# A nanobody against a clostridial sugar phosphate isomerase/epimerase

The surface this nanobody covers has two characters: a loop-rich patch of aromatic and aliphatic side chains, and a polar, largely helical region. It belongs to a sugar phosphate isomerase/epimerase from Clostridia. Every structure and binding effect described here is computed rather than measured.

Target sequence: MIYISHLVLDDDMKALVKEYGTGIESIDFSISDNLDQLSDSIKTYWEKMKEIGTRDLILHGPFLDVNPCAYDSMVREATMTRFNQCYEAGLHLGAKKIVFHSGMNPYVYYKEYWAEQVAKFWQEFMKNKTELEVVLENVFDDDWRLLLDVYERVNQPNFKLCLDIGHAHCYSSLDVREWAKNLAPYVSHVHIHDNCGDRDSHIGLGSGNLPWEEVLGYLPETKERTWTIECMQKEDIKRCLDSLAEK

Starting nanobody: QVQLVESGGGLVQAGGSLRLSCAASRRPGILLSMAWFRQAPGKEREFVAKINIGNGRTTYGDSVKGRFTISRDNAEYLVYLQMDSLKPEDTAVYYCAALFISSFFPFFVPSFYWGQGTQVTVSS

Here is the predicted structure of the unmutated complex.
Amino acid sequence: MIYISHLVLDDDMKALVKEYGTGIESIDFSISDNLDQLSDSIKTYWEKMKEIGTRDLILHGPFLDVNPCAYDSMVREATMTRFNQCYEAGLHLGAKKIVFHSGMNPYVYYKEYWAEQVAKFWQEFMKNKTELEVVLENVFDDDWRLLLDVYERVNQPNFKLCLDIGHAHCYSSLDVREWAKNLAPYVSHVHIHDNCGDRDSHIGLGSGNLPWEEVLGYLPETKERTWTIECMQKEDIKRCLDSLAEK
Amino acid sequence: QVQLVESGGGLVQAGGSLRLSCAASRRPGILLSMAWFRQAPGKEREFVAKINIGNGRTTYGDSVKGRFTISRDNAEYLVYLQMDSLKPEDTAVYYCAALFISSFFPFFVPSFYWGQGTQVTVSS
Repeated sequence: MIYISHLVLDDDMKALVKEYGTGIESIDFSISDNLDQLSDSIKTYWEKMKEIGTRDLILHGPFLDVNPCAYDSMVREATMTRFNQCYEAGLHLGAKKIVFHSGMNPYVYYKEYWAEQVAKFWQEFMKNKTELEVVLENVFDDDWRLLLDVYERVNQPNFKLCLDIGHAHCYSSLDVREWAKNLAPYVSHVHIHDNCGDRDSHIGLGSGNLPWEEVLGYLPETKERTWTIECMQKEDIKRCLDSLAEK
Repeated sequence: QVQLVESGGGLVQAGGSLRLSCAASRRPGILLSMAWFRQAPGKEREFVAKINIGNGRTTYGDSVKGRFTISRDNAEYLVYLQMDSLKPEDTAVYYCAALFISSFFPFFVPSFYWGQGTQVTVSS
């Protein structure tokens, strides 16, 4: 099933959801002010989904000023609290999956220890959580092998990977086709957008130079695999939807 | 670049009302909040009102609480400031501001974008 990231206005979301029959990936529970008012934010987003016209929901977890692999133990503790608030929202709103950033920064964290350390966080977070699928997304990550290492160490049936093809294309030294080829068995969610390999522009498929036909060729449809178009302009979202329909 | 454009400023008598609006020139990225600030001649910039885009929560500066109301129209990327019971000390250039999450590799940071401002003059 295809989702659209709620990065455009509600009326544009409503029109796109109606025309293409998509779900929503919400960023509202990534925002600390909304998590500070969690019950009200849940009620507000429930009514917003009703107005937009879908109950098919994925959440995007918080990432600003929080990180599961932070060196500071109080930051990791705050991260645990914020991630649990997002998970609670997912339960109340009937979300299928929750996306969290890996938190990897190749200029800050030692690649030799990162996967072990972040896996300890995820093992603790996933305790007694069986209702929702959690997917870990590459952002600034250079090497897909580290994400796979985290996946294997966490070893929970509802902990899987999200491949952001745009992030891999512009931030990794490794080819995005190798990312897709090697992670495909473990990827249950895909973030779709294009760029020119130089920066994270979030443009429509075909407007950049990402070899998206080859990349998606490694990521066949399954019952479990879901897709989110992560563009900021209605026209770019339509371009992605139309390109995916031709496939 | 996102550009913010204010309108609705002008001359009004004390006790009167004005409604300011702020529009984005194109669709922003992840928008956290929009706000109004003001600056009278020779004074520091003063916070007036803020609205959080996700939950609609509003915050007001002490000098305007109870008289000014911030609201939004998500369909048009519009934010309004309804100014009632205006006083001569409300005379200022009013600026719209927006807070976005920006990417600065390898970090995410919040960033402000500012409008050019619109003049409000309250006569006695």

Residues are numbered sequentially along each chain, without an antibody numbering scheme. At the start, the binder's CDR3 lies across the target's F63, L64, Y107, F140 and Y171. CDR1 meets the target's I31 and F63, while CDR2 hydrogen-bonds to its D33 and N34. Each variant carries one binder substitution and is compared with the current lead, initially the starting nanobody.

## CDR2 and the polar region

Our model suggests that R57F has little effect on recognition of the target. The binder's arginine only grazes the target's Q37, and phenylalanine finds no lasting partner, although the binder's N55 gains a hydrogen bond to the backbone of target D33. In this setting there seems to be little to lose at position 57. The lead is unchanged.

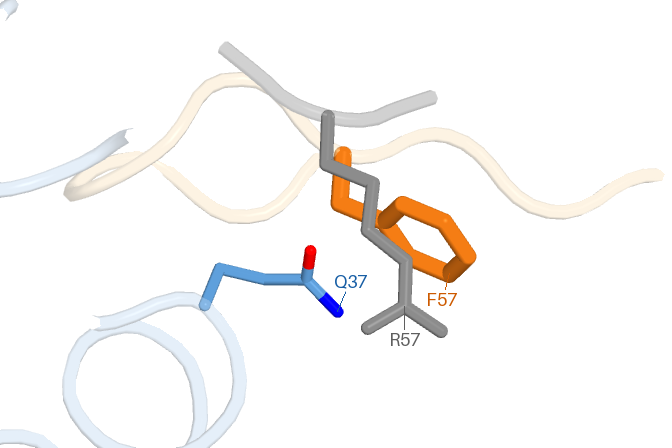
R57F near the target's Q37, with the old side chain in gray, the new one in orange and target residues in blue. Dashes in these pictures mark polar contacts in a single prediction; the text counts only contacts that most of the models share.

Swap in G54S and the nanobody is predicted to bind far more strongly. Glycine sits loosely near the target's D28, N34 and T44, whereas serine hydrogen-bonds to target N34 and, through its backbone, to K48. The binder's N52 also reaches N34, and its R27 engages the target's M232 through packing and a backbone hydrogen bond. A small hydroxyl suits these polar surroundings and may help seat the whole binder. G54S becomes the current lead.

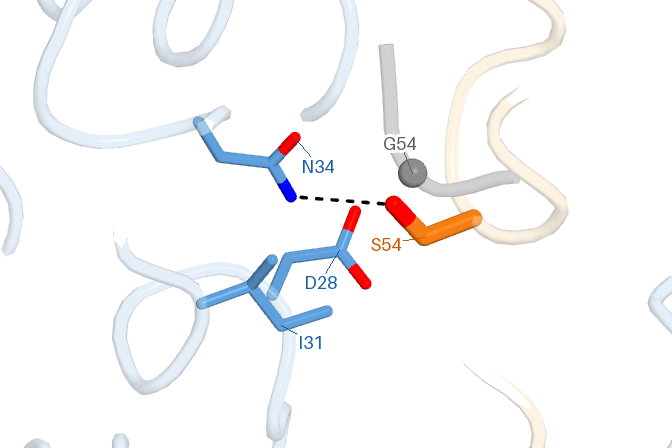
G54S with the target's D28, I31 and N34.

## CDR3 and the hydrophobic patch

The predicted affinity of the I101L variant comes out behind the current lead. Both isomers rest against the target's F63 and L64, and the binder's N52 even gains a hydrogen bond to target D33. The contacts do not explain the loss, though leucine's shape may fit less well. I101 stays.

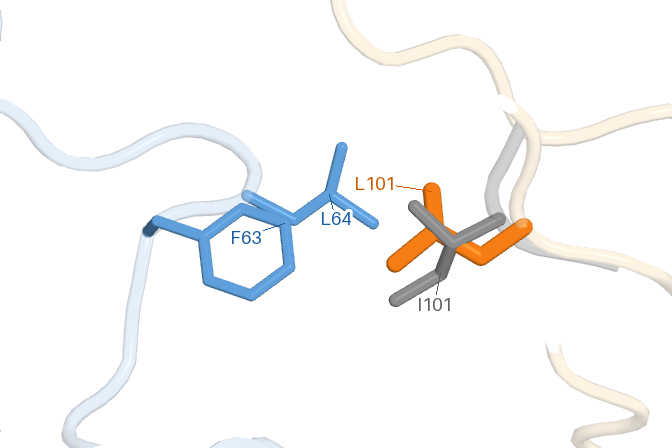
I101L beside the target's F63 and L64.

The model suggests that F104G hinders recognition. Neither residue holds a steady contact with the target, yet the binder's distant R27 loses its packing against target M232. Glycine allows a backbone more freedom, so the phenylalanine may matter for the shape of CDR3. It is retained.

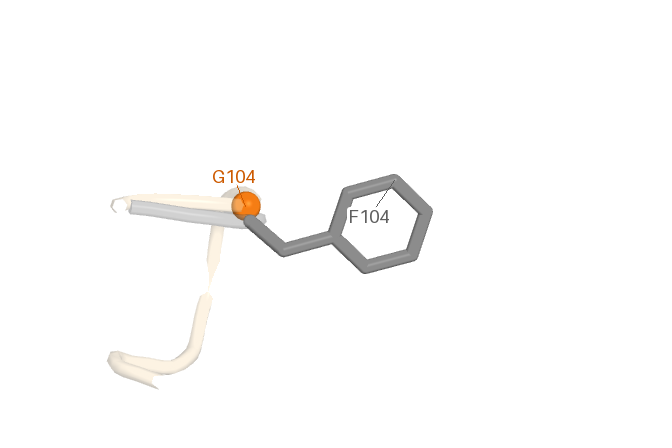
F104G, with no target residue close enough to be drawn.

With F107P, the nanobody ends up a much weaker binder in the prediction. The phenylalanine only brushes the target's N105 and F140, but without it the model cannot place the binder reliably. Losing the ring may disturb the loop, as may putting a second proline directly after the binder's P106. The variant is dropped.

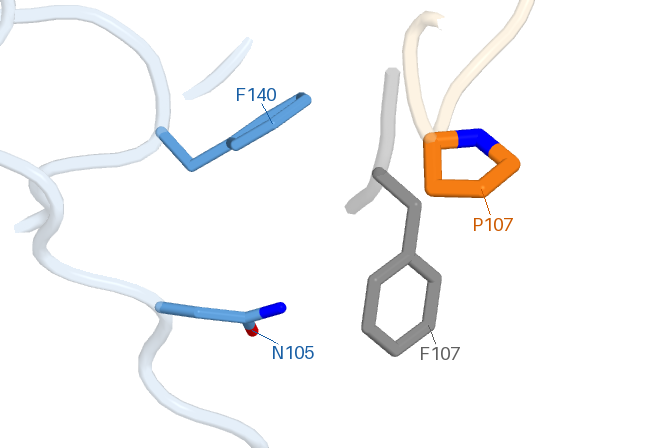
F107P near the target's N105 and F140.

For F105D, computed affinity falls far behind the lead. The binder's F105 nestles among the target's Y107, F140 and Y171, and the aspartate variant has no dependable bound arrangement. A short, charged side chain is probably a poor replacement here, since it offers little nonpolar surface and is costly to remove from water. The lead keeps F105.

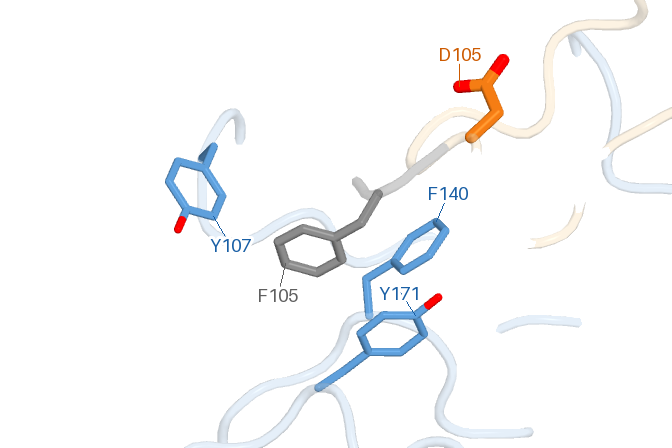
F105D, laid onto the earlier design's pose, with the target's Y107, F140 and Y171.

Our model indicates that F107E severely hinders recognition. The ring's light contact with the target's N105 and F140 again gives way to an uncertain placement of the binder. Since two very different replacements both fare badly, the likeliest common cause is loss of the phenylalanine, which may support the loop more than its sparse contacts imply. F107 remains.

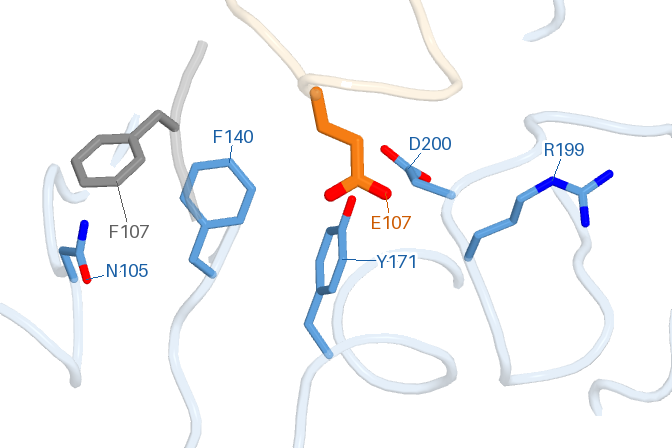
F107E, laid onto the earlier design's pose, with the target's N105, F140, Y171, R199 and D200.

## Nonpolar side chains of CDR1 and CDR3

Put L32F into CDR1 and the modelled binding becomes much weaker. Both side chains touch the target's I31, but contacts shift elsewhere. The binder's R27 loses its hydrogen bond to the backbone of target L7 and its packing with M232, and binder I101 leaves target L64. Meanwhile, the binder's S103 picks up target D200, and its F105 meets the target's P106. The bulkier ring seems to push the binder into a less favorable position, so L32 is kept.

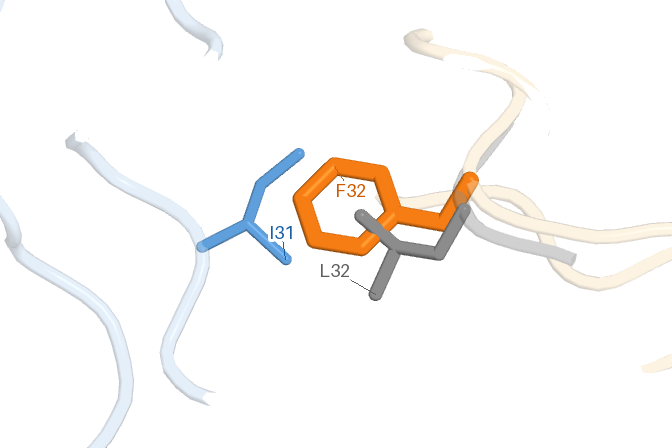
L32F beside the target's I31.

The F108G variant trails the lead by a wide margin in predicted affinity. The binder's F108 fits among the target's F63, H101, V139 and F140, and with glycine no convincing complex emerges. Removing the ring presumably empties this largely hydrophobic site and loosens the loop. The substitution is set aside.

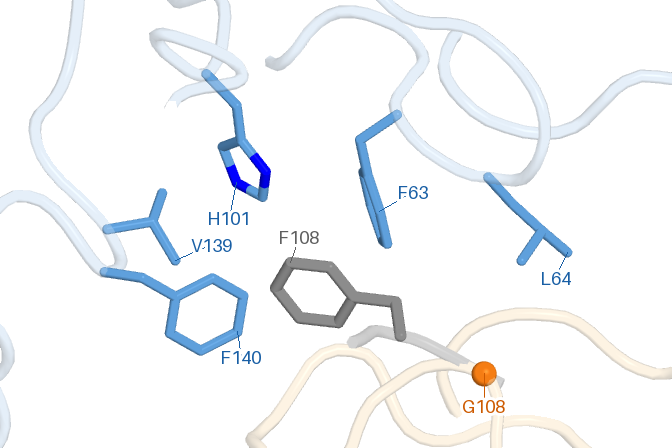
F108G with the target's F63, L64, H101, V139 and F140.

According to the model, I30L impairs recognition. In the current lead, the binder's isoleucine lies against the target's L7 and I27. Leucine keeps I27 but exchanges L7 for F63, and the binder's R27 loses both its hydrogen bond and its packing with target M232. A change in branching appears to be enough to unsettle CDR1. I30 stays.

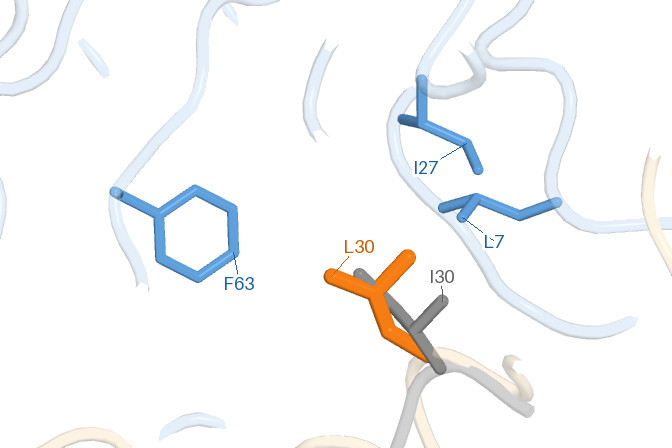
I30L among the target's L7, I27 and F63.

Introduce P106D and the binder is expected to hold the target more weakly. The backbone hydrogen bond to target N105 survives, and side-chain contact shifts from the target's N105 and Y107 to Y107 and F140. More telling, the binder's F105 loses its contacts with the target's Y107, F140 and Y171. Proline's rigid ring probably helps present that neighbor to its site, and it is retained.

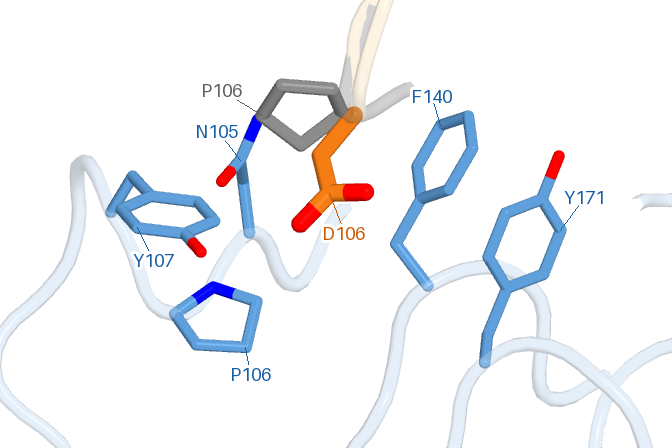
The binder's P106D with the target's N105, P106, Y107, F140 and Y171.

## CDR2 and the helical residues

The predicted affinity of the N55A variant comes out ahead of the lead. Asparagine hydrogen-bonds to the target's N34, while alanine only skims N34 and T44. In exchange, the binder's N52 gains a hydrogen bond to target D33, and its R57 forms a salt bridge with D33 and a hydrogen bond to that residue's backbone. The smaller side chain may let its neighbors settle into better interactions than the one given up. G54S/N55A becomes the current lead.

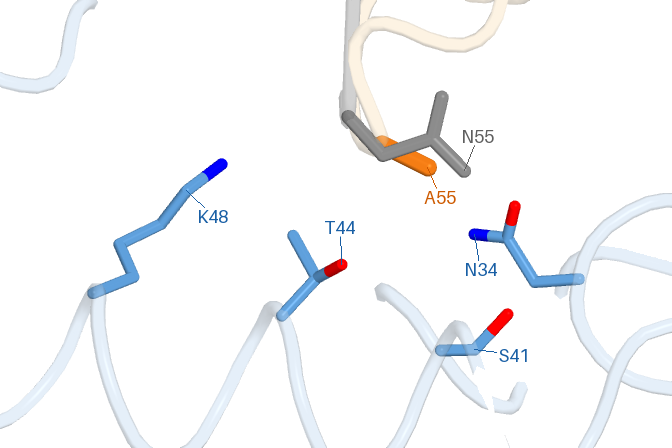
N55A with the target's N34, S41, T44 and K48.

The model suggests that R57S greatly hinders recognition. By now the binder's arginine forms salt bridges with the target's D33 and D40, hydrogen-bonds to N34, S41 and the D33 backbone, and lies along Q37. Short, uncharged serine keeps none of this, and the binder's N52 also loses target N34. New contacts from the binder's I30, S54 and S103 do not compensate, so R57 stays. The earlier R57F was tested when the arginine was hardly engaged, which probably explains the contrast: a residue's value can depend on its neighbors.

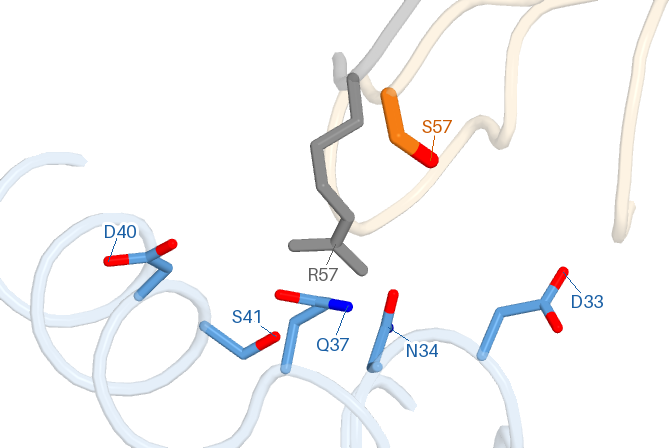
R57S with the target's D33, N34, Q37, D40 and S41.

## Packing in CDR3 and CDR1

Swap in F105Y and the nanobody is predicted to bind about as well as the lead. Tyrosine occupies the same place against the target's Y107, F140 and Y171. Together with F105D, this suggests that the site needs the ring and merely tolerates an added hydroxyl. The lead is unchanged.

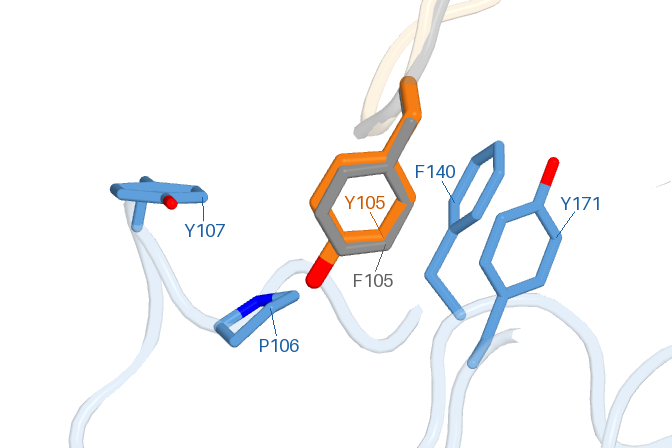
F105Y with the target's P106, Y107, F140 and Y171.

With I30T, computed affinity drops far below that of the lead. Isoleucine contacts the target's I27, whereas threonine touches L7 instead. The binder's R27 gains a hydrogen bond to target Q233 and its A75 meets target D11, without making up the difference. Threonine branches like isoleucine but is smaller and polar. Given the milder loss with leucine, both hydrophobic bulk and shape seem to matter, and I30 is kept.

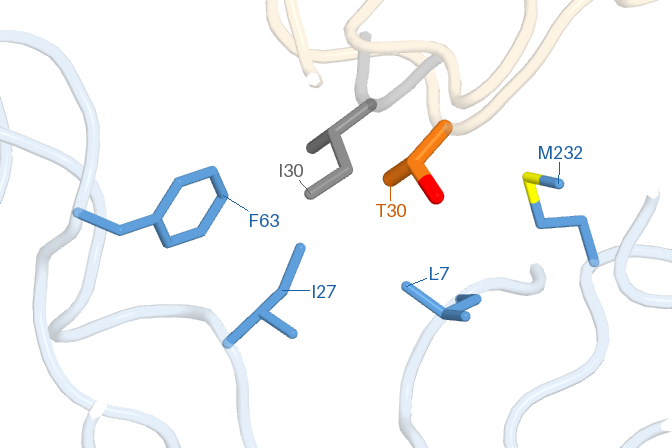
I30T with the target's L7, I27, F63 and M232.

Our model suggests that I101M leaves recognition essentially unchanged. Methionine, like isoleucine, contacts the target's F63 and L64. Its flexible, unbranched chain may adapt to this surface in a way leucine cannot, though the contacts do not distinguish the three. The lead retains I101.

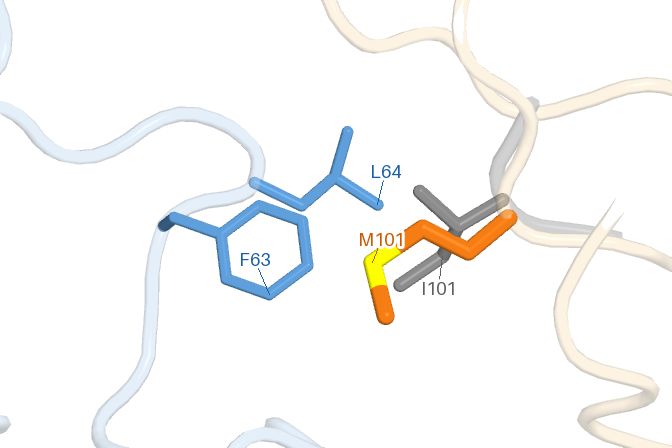
I101M beside the target's F63 and L64.

## The interface as a whole

The best design is G54S/N55A. Its interface is modelled with confidence, and it is predicted to bind far better than the starting nanobody.

Final nanobody: QVQLVESGGGLVQAGGSLRLSCAASRRPGILLSMAWFRQAPGKEREFVAKINISAGRTTYGDSVKGRFTISRDNAEYLVYLQMDSLKPEDTAVYYCAALFISSFFPFFVPSFYWGQGTQVTVSS

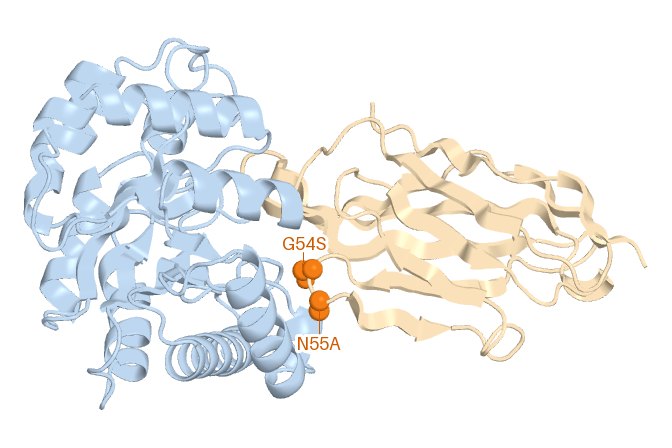
The final complex, with the target in pale blue, the binder in pale orange and the side chains that differ from the start as orange spheres.

On the target's hydrophobic patch, the predictions favor an aromatic-rich CDR3. They call for phenylalanine or tyrosine at binder position 105 against the target's Y107, F140 and Y171, and phenylalanine at 108 against its F63, H101, V139 and F140. Isoleucine or methionine suits position 101. The binder's F104, P106 and F107 are worth keeping, probably in part for the loop's shape. In CDR1, the preferred residues are I30 and L32, facing the target's I27 and I31.

In the polar region, the predictions favor serine at binder position 54 to hydrogen-bond with the target's N34, and a small alanine at 55. With these in place, a long, positively charged arginine at 57 reaches the target's D33 and D40.

The same predictions argue against acidic residues at binder positions 105 to 107, glycine at 104 or 108, proline at 107, leucine at 30 or 101, a polar threonine at 30, a bulky ring at 32, and shortening R57 once it is engaged.